# An antibody against a charged helical surface with exposed aromatic rings

How does a protein grip a surface where greasy rings lie among long, charged side chains? Covering the rings releases water, which is favorable, but burying a charge without a partner is costly. This is the problem posed by a largely helical site on a DUF7803 domain-containing protein from the Pentapetalae, a group of flowering plants.

The target sequence: MPLDLAKERASQLESETTTLDRRLILASGIEGAEGFRQRWSLHGRLTDTKKRLEALKQGLENRKNKDNITASIKALTTRKWFFW

The starting binder, an antibody Fv: VH: QVQLVQSGAEVKKPGASVKVSCKASGYDIKFYAMHWVRQAPGQGLEWMGTIDPILRTINYAQKFQGRVSMTRDTSTSTVYMELSSLRYEDTAVYYCARLNVYRSDSDSDDDDDDEDYWGQGTLVTVSS VL: QSVLTQPASVSGSPGQSITISCTGTSSDVGALDFLSWYQQHPGKAPKLMIYEATKRASGVSSRFSGSKSGNTASLTISGLQAEDEADYYCFSLASNNIFVFGGGTKLTVL

Backbone model:
């Protein structure tokens, strides 16, 4: 997955998490079996969304660490040439 | 290959506390609730409470309010249940369990979420 | 006292069908969509048999079936066998994120 697409997807999942959290709060105000059915459905969706977001964030962090190592090596190589 | 392994049997005196551990492997405890269930000798199953990381809630059966504490340590993949002010009637086998109670069933293809996983049980004996 | 009421015992002969009932006594338990049935043999942890009132857990014999009507859920065991002799518990949501077990039913196979 391209980096720009991964960042956009992470933003979408964060927004979805926020929406689902808000809907859970609203459903907690509904009494009885209907409130429970709504919370049950939202719980499953929120679980899946949070799992996907965690996996994607880990992937983005791994790319960032790789890029930082590459940049550090490149900077050390370029500095050698400047002493001439 | 989800597995829940509990700490060993304990003997406690009335008024003491006990802390039972439940080490999870094969899944990430950040995404699943853990239930605690006990069973006194010759008696039925009794739900004690749930720690739910998705709802960010801890709910206890009213009978145990004020005496029970459920916590987790994600770095060791371990969930804990502590019961204080022990009485003779607290003698029981204590189970941790990941129960199939929060999965929406809209024709899901994920077979792992329709299964329960139970620890082996921890006998706590309250005796003078 | 459980808000889920089960008979204390039931019995049947090999090859017969038996039914164990579980009746809710509060409005939250009336949402039996989230009711499970557990089988427990002596000295062992409970085994999930039925979830969401009617769905059979993985590896459970088709002799076991769950149903619901009104505030009552039922576990039916057809073709009764000696190994079915065990304690059976219903388990359900009782109120806002509070769960409860039924009192349990001892099944004796005569």
């Amino acid at each position: 997955m391209p980096l720009d697409l991964a960042k956009e997807r992470a933003s979408q999942l964060e927004s979805e998490t926020t929406t689902l959290d808000r809907r859970l709060i609203l459903a907690s105000g509904i009494e009885g079996a209907e409130g429970f059915r709504q919370r049950w459905s939202l719980h499953g969706r929120l679980t899946d969304t949070k799992k996907r977001l965690e996996a994607l964030k880990q992937g983005l962090e791994n790319r960032k660490n790789k890029d930082n190592i590459t940049a550090s090596i490149k900077a050390l190589t370029t500095r050698k040439w400047f002493f001439w | 290959q989800v597995q829940l392994v509990q700490s060993g049997a304990e003997v406690k005196k009335p008024g003491a506390s006990v802390k039972v551990s439940c080490k999870a492997s094969g899944y990430d405890i950040k995404f699943y609730a853990m239930h605690w269930v006990r069973q006194a000798p010759g008696q039925g199953l009794e739900w004690m409470g749930t720690i739910d990381p998705i709802l960010r809630t801890i709910n206890y059966a009213q009978k145990f309010q004020g005496r029970v504490s459920m916590t987790r340590d994600t770095s060791t993949s371990t969930v804990y249940m502590e019961l204080s002010s022990l009485r003779y009637e607290d003698t029981a086998v204590y189970y941790c369990a990941r129960l199939n109670v929060y999965r929406s069933d809209s024709d899901s293809d994920d077979d792992d979420d329709d299964e329960d996983y139970w620890g082996q049980g921890t006998l706590v004996t309250v005796s003078s | 006292q459980s808000v889920l009421t089960q008979p204390a015992s039931v019995s049947g002969s090999p090859g017969q069908s038996i039914t164990i009932s579980c009746t809710g006594t509060s409005s939250d338990v009336g949402a039996l969509d989230f009711l499970s049935w557990y089988q427990q043999h002596p000295g062992k942890a409970p085994k999930l048999m039925i979830y969401e009132a009617t769905k059979r857990a993985s590896g459970v014999s088709s002799r076991f079936s769950g149903s619901k009507s009104g505030n009552t859920a039922s576990l039916t065991i057809s073709g009764l066998q000696a190994e079915d002799e065990a304690d059976y518990y219903c388990f359900s949501l009782a109120s806002n994120n509070i769960f409860v077990f039924g009192g349990g039913t001892k099944l004796t196979v005569l």

All structures and all gains or losses in binding described here are computed, and none has been checked by experiment. Binder residues carry the prefix H: for the heavy chain or L: for the light chain, while residues without a prefix belong to the target. Numbering runs sequentially along each chain rather than following an antibody scheme. Each variant is made from the best design so far and compared with it.

## The heavy-chain loops from His43 to Glu54

The variant with phenylalanine in place of H:Tyr32, in CDR-H1, is predicted to bind less strongly. The tyrosine makes a hydrogen bond to Lys51, and phenylalanine keeps the ring but lacks the hydroxyl. The variant cannot be placed reliably on the target, so we can only infer that this polar link matters.

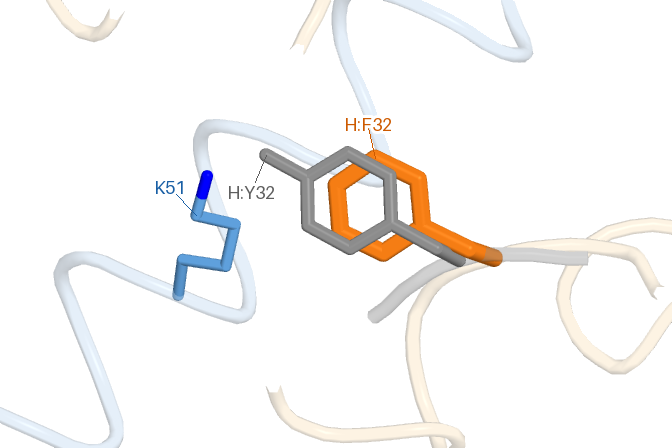
Phenylalanine in place of H:Tyr32 beside Lys51, with the old side chain in gray, the new one in orange and the target's residues in blue. Dashes in these pictures mark polar contacts in a single prediction; some don't hold up in repeat predictions, and the text doesn't count them.

With asparagine in place of H:Phe31, the binder is predicted to underperform the best design so far. The original ring rests against Lys50, Lys51 and Glu54. Such charged residues have hydrocarbon stems, which a small polar amide would presumably cover poorly, although the new pose is too uncertain to tell.

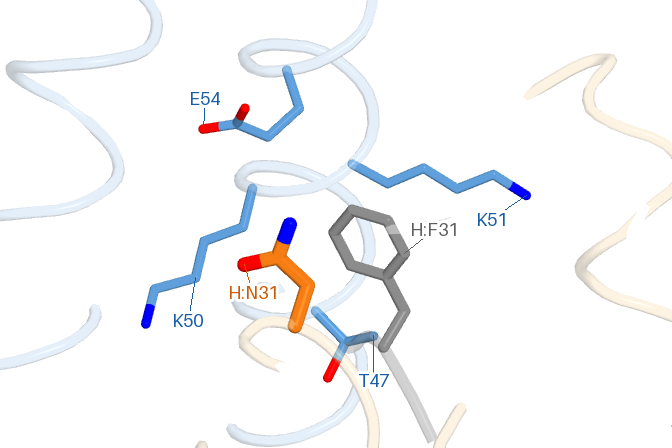
Asparagine in place of H:Phe31, with Thr47, Lys50, Lys51 and Glu54.

Modeling suggests that, with glycine in place of H:Tyr102 and valine in place of H:Arg103, the binder loses affinity. In CDR-H3, the tyrosine lies against His43 and the arginine just grazes Trp40. Glycine removes a side chain and loosens the backbone, but no dependable pose emerges and the two mutations' effects cannot be separated.

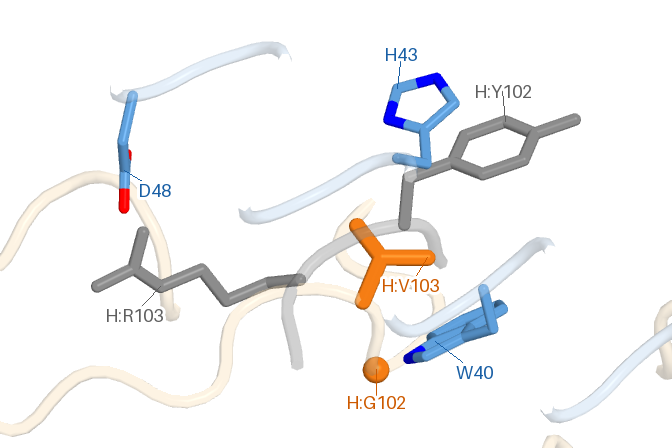
Glycine in place of H:Tyr102 and valine in place of H:Arg103, laid onto the earlier design's pose, with Trp40, His43 and Asp48.

Leucine in place of H:Ile54, in CDR-H2, is expected to disfavor complex formation. Isoleucine fits against His43, Leu46 and Thr47, whereas the variant has no well-defined placement. The two side chains are isomers that branch at different carbons, so shape may matter here as well as hydrophobicity.

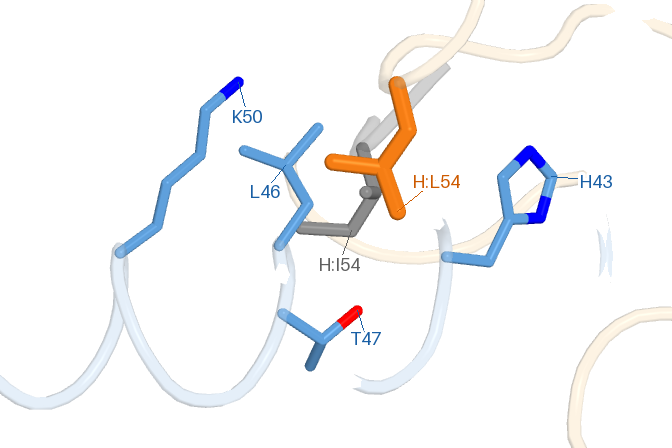
Leucine in place of H:Ile54, with His43, Leu46, Thr47 and Lys50.

Alanine in place of H:Tyr32, together with methionine in place of H:Tyr102, gives a predicted loss in affinity. Alanine cannot reproduce the hydrogen bond to Lys51, and methionine offers His43 a flexible chain instead of a flat ring. Either could be responsible, and the modeled complex is too doubtful to help.

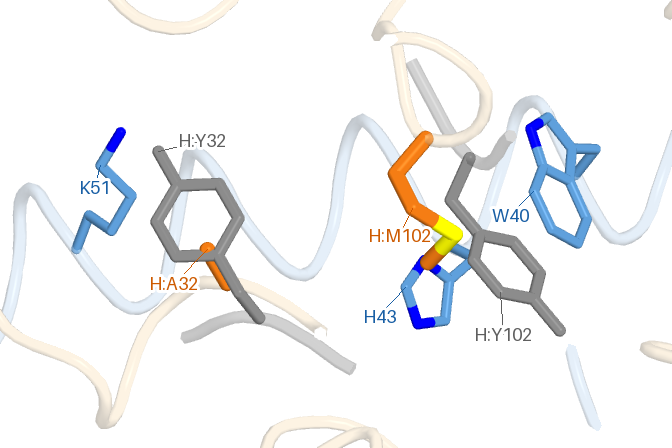
Alanine in place of H:Tyr32 and methionine in place of H:Tyr102, with Trp40, His43 and Lys51.

The binder with leucine in place of H:Asp52 and histidine in place of H:Tyr102 is expected to bind less avidly. Both original residues meet His43, the aspartate through a hydrogen bond that a leucine side chain cannot make. Again there is no trustworthy pose. None of these variants is kept, so the starting design remains the best so far.

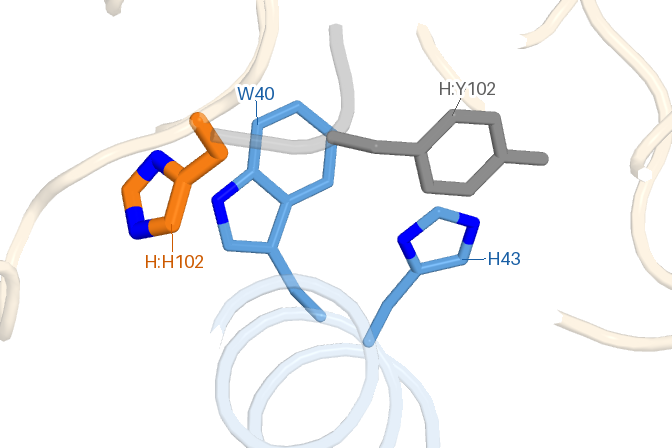
Histidine in place of H:Tyr102, laid onto the earlier design's pose, with Trp40 and His43.

## The light chain around Ala33 and Phe36

The variant with tyrosine in place of L:Ala31, in CDR-L1, is predicted to bind more strongly. Alanine touches only Ala33, while tyrosine also covers Gly32, and H:Tyr102 now reaches Phe36. Small target residues leave the backbone exposed, plausibly giving a flat ring somewhere to lie. This mutation is carried forward.

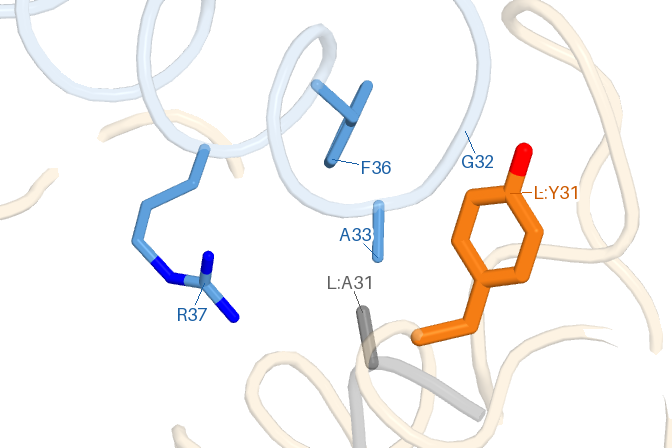
Tyrosine in place of L:Ala31, with Gly32, Ala33, Phe36 and Arg37.

With isoleucine in place of L:Phe34 and phenylalanine in place of L:Leu93, the binder is predicted to perform about as well as the best design so far. Isoleucine keeps Phe36 and Trp40 but gives up Arg37, while the new ring in CDR-L3 adds Ala33 to its contact with Phe36. L:Tyr31 leaves Gly32 and Ala33, and H:Asp113 gains a salt bridge to Lys51. The gains and losses seem to cancel, and the pair is not kept.

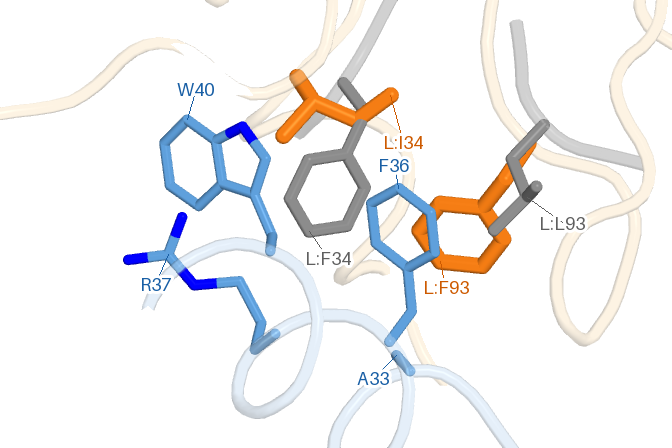
Isoleucine in place of L:Phe34 and phenylalanine in place of L:Leu93, with Ala33, Phe36, Arg37 and Trp40.

Modeling suggests that threonine in place of L:Tyr31 costs affinity. Where the ring covers Gly32 and Ala33, threonine only brushes Ala33, Phe36 and Arg37, apparently too short to do the same job. The salt bridge from H:Asp113 to Lys51 appears again but does not rescue the variant, and tyrosine stays.

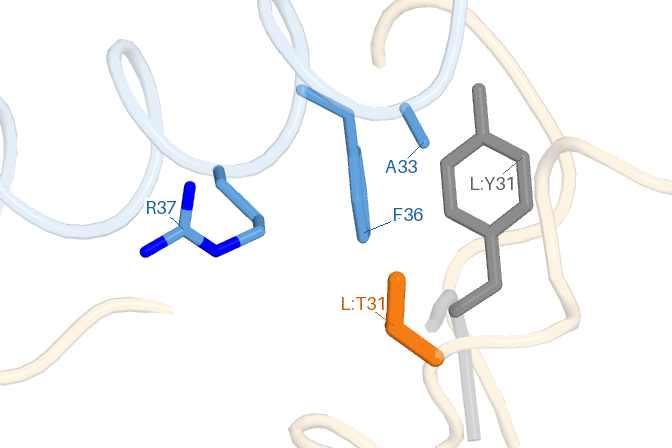
Threonine in place of L:Tyr31, with the old binder laid onto the new pose, beside Ala33, Phe36 and Arg37.

## CDR-H3 and CDR-L1 around Trp40

Tyrosine in place of H:Asp105, with phenylalanine in place of H:Glu115, is expected to favor complex formation. Neither acidic residue has a steady target contact. The new tyrosine forms a hydrogen bond to Ser41 and lies over Gly44 and Arg45, while the phenylalanine makes no lasting contact. The tyrosine is the more visible explanation, but it is not tested alone, and removing charge from this very acidic loop may also matter. Both mutations are carried forward.

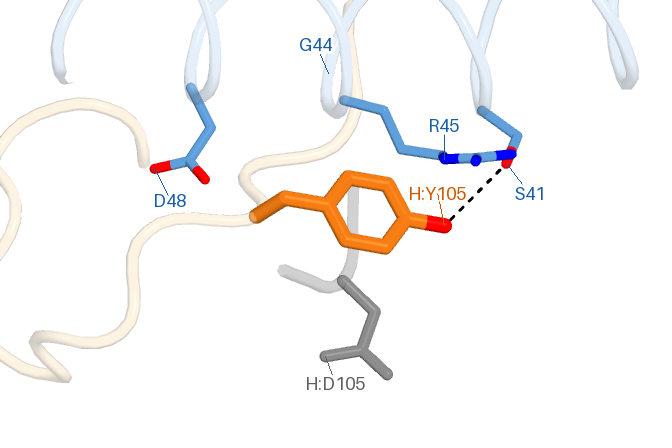
Tyrosine in place of H:Asp105, with the old binder laid onto the new pose, beside Ser41, Gly44, Arg45 and Asp48.

Leucine in place of H:Tyr102 gives a computed loss in affinity. By now the tyrosine spans Phe36, Trp40 and His43, and leucine holds only the first two. Also lost are the backbone hydrogen bond from H:Val101 to Trp40 and the contacts of H:Tyr105 with Arg45 and L:Asp28 with Ala33. This single mutation suggests that the large ring both reaches His43 and steadies its surroundings, so tyrosine is retained.

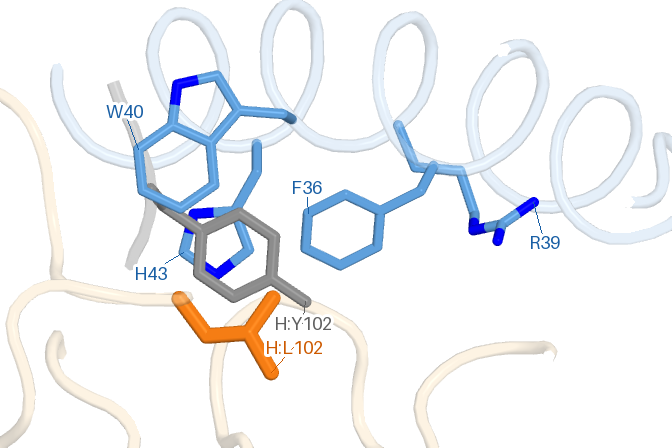
Leucine in place of H:Tyr102, with Phe36, Arg39, Trp40 and His43.

The binder with glutamate in place of L:Phe34 is expected to bind far less avidly, and is set aside. The phenylalanine nestles against Phe36, Arg37 and Trp40, while the variant finds no convincing pose. Although Arg37 might seem to invite an acid, it already pairs with L:Asp33, and a carboxylate beside two aromatic rings would probably be costly to bury.

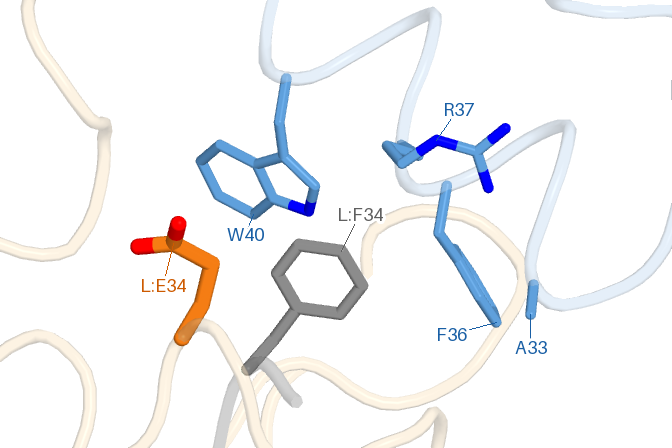
Glutamate in place of L:Phe34, with Ala33, Phe36, Arg37 and Trp40.

The variant with asparagine in place of H:Asp114 and glutamate in place of L:Asp28 is predicted to bind more strongly. Position H:114 has no steady contact before or after, and the glutamate gives up the aspartate's packing and hydrogen bond to the backbone of Ala33. Elsewhere, H:Tyr102 gains Arg39 and L:Tyr31 gains Phe36. The mutated residues' own contacts do not explain the result, which may reflect the loops settling differently. Both mutations are carried forward.

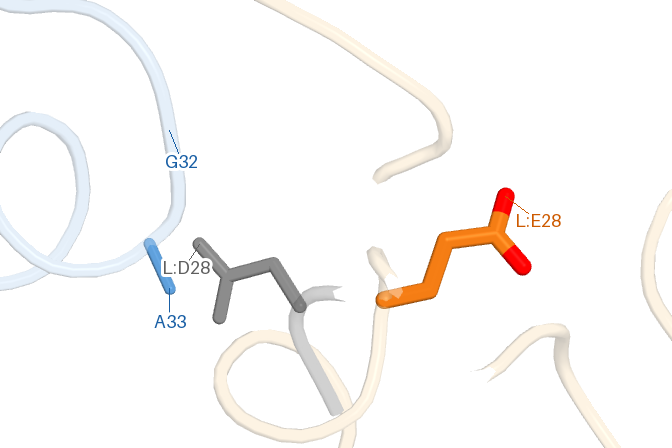
Glutamate in place of L:Asp28, with Gly32 and Ala33.

## The helix from Phe36 to His43 and its flanks

With threonine in place of H:Tyr102 and valine in place of H:Arg103, the binder is predicted to fall far below the best design so far. The tyrosine covers Phe36, Arg39, Trp40 and His43, but threonine scarcely reaches His43. The arginine lies against Trp40 and Ser41 and makes a backbone-to-backbone hydrogen bond with Trp40, whereas valine only skims that residue. H:Asp52 also loses its packing on His43, H:Tyr105 its bond to Ser41, and L:Tyr31 its contact with Phe36. Shortening both side chains seems to loosen much of the interface, and the pair is dropped.

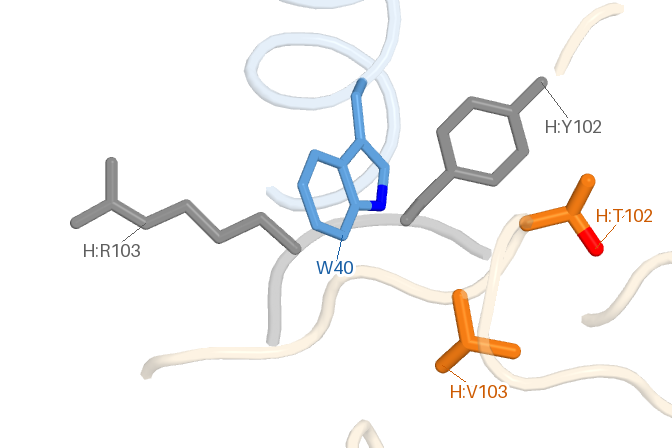
Threonine in place of H:Tyr102 and valine in place of H:Arg103, with the old binder laid onto the new pose, beside Trp40.

Modeling suggests that, with proline in place of H:Leu55 and lysine in place of H:Arg103, the binder loses a great deal of affinity. The leucine contacts Leu24 and His43, and proline could both shorten that reach and distort CDR-H2. Lysine keeps the charge but lacks arginine's flat guanidinium group. With no credible pose, neither can be singled out, and neither is kept.

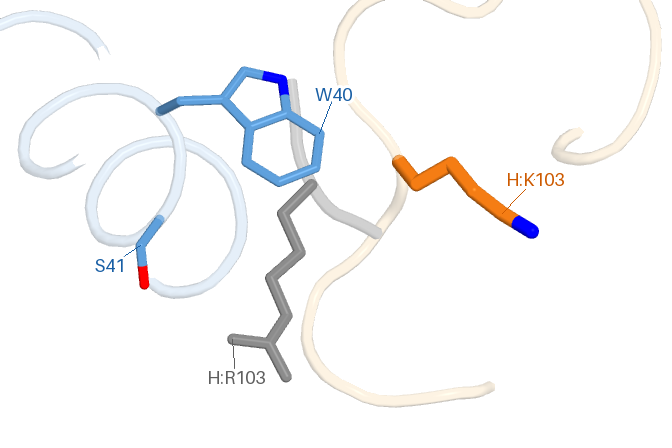
Lysine in place of H:Arg103, with Trp40 and Ser41.

Alanine in place of L:Tyr31, with threonine in place of L:Asn96, is expected to disfavor complex formation strongly. Alanine trades the ring's coverage of Gly32, Ala33 and Phe36 for a faint touch on Ala33. Threonine loses the asparagine's hydrogen bond to Arg39 and merely skirts Glu31, Gly32 and Arg39. A new contact between L:Phe99 and Phe36 does not compensate. The earlier comparison of alanine and tyrosine suggests that the missing ring explains at least part of the loss.

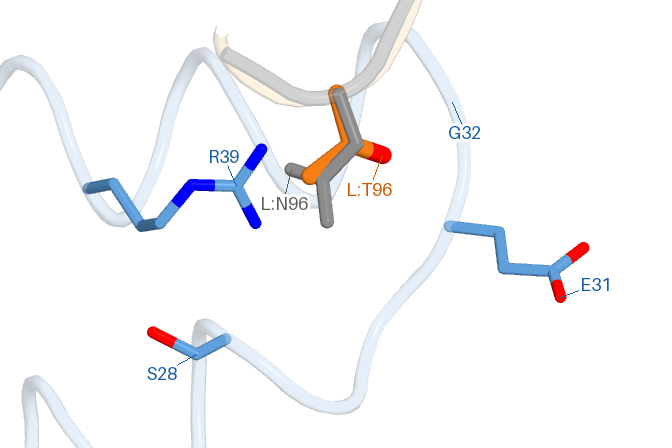
Threonine in place of L:Asn96, with Ser28, Glu31, Gly32 and Arg39.

## The interface as a whole

The best design overall carries L:Glu28, L:Tyr31, H:Tyr105, H:Asn114 and H:Phe115. It is predicted to bind far better than the starting design, and its interface is modeled with confidence.

Its sequence: VH: QVQLVQSGAEVKKPGASVKVSCKASGYDIKFYAMHWVRQAPGQGLEWMGTIDPILRTINYAQKFQGRVSMTRDTSTSTVYMELSSLRYEDTAVYYCARLNVYRSYSDSDDDDDNFDYWGQGTLVTVSS VL: QSVLTQPASVSGSPGQSITISCTGTSSEVGYLDFLSWYQQHPGKAPKLMIYEATKRASGVSSRFSGSKSGNTASLTISGLQAEDEADYYCFSLASNNIFVFGGGTKLTVL

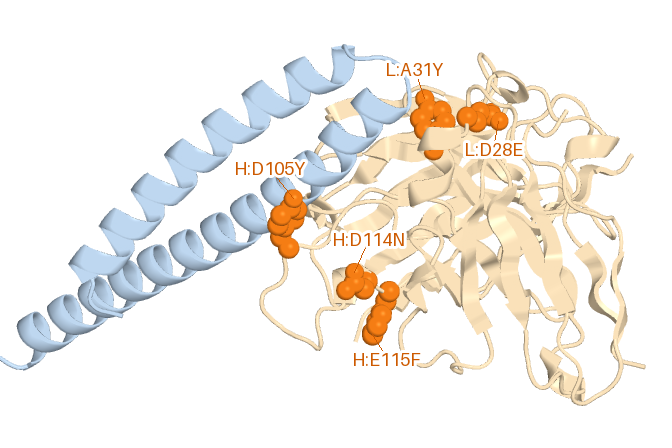
The whole final complex, with the target in pale blue, the binder in pale orange and the side chains that differ from the start as orange spheres.

The predictions favor broad aromatic side chains along this helix: tyrosine at H:102 across Phe36, Arg39, Trp40 and His43, tyrosine at L:31 over Gly32 and Ala33, and phenylalanine at H:31 against the lysine stems. They also favor tyrosine at H:105 over Gly44, though only as part of a pair. Position L:34 appears to need a hydrophobic side chain, with isoleucine tolerated alongside phenylalanine at L:93. At H:54, isoleucine is preferred to leucine.

Polar partners surround this packing. The best supported is the hydroxyl of H:Tyr32 at Lys51. H:Asp52, H:Arg103 and L:Asn96, like the nonpolar H:Leu55, look worth keeping, but are changed only in pairs. The final model also pairs H:Lys30 with Glu54, H:Arg56 with Asp21, H:Asp107 with Arg52 and L:Asp33 with Arg37, though no variant tests these positions.

The predictions argue against shrinking the rings at H:31, H:102 and L:31, removing the hydroxyl at H:32, or pushing a negative charge against Phe36 and Trp40. They favor a binder that covers the target's rings and small residues with flat side chains and meets its charges with polar partners.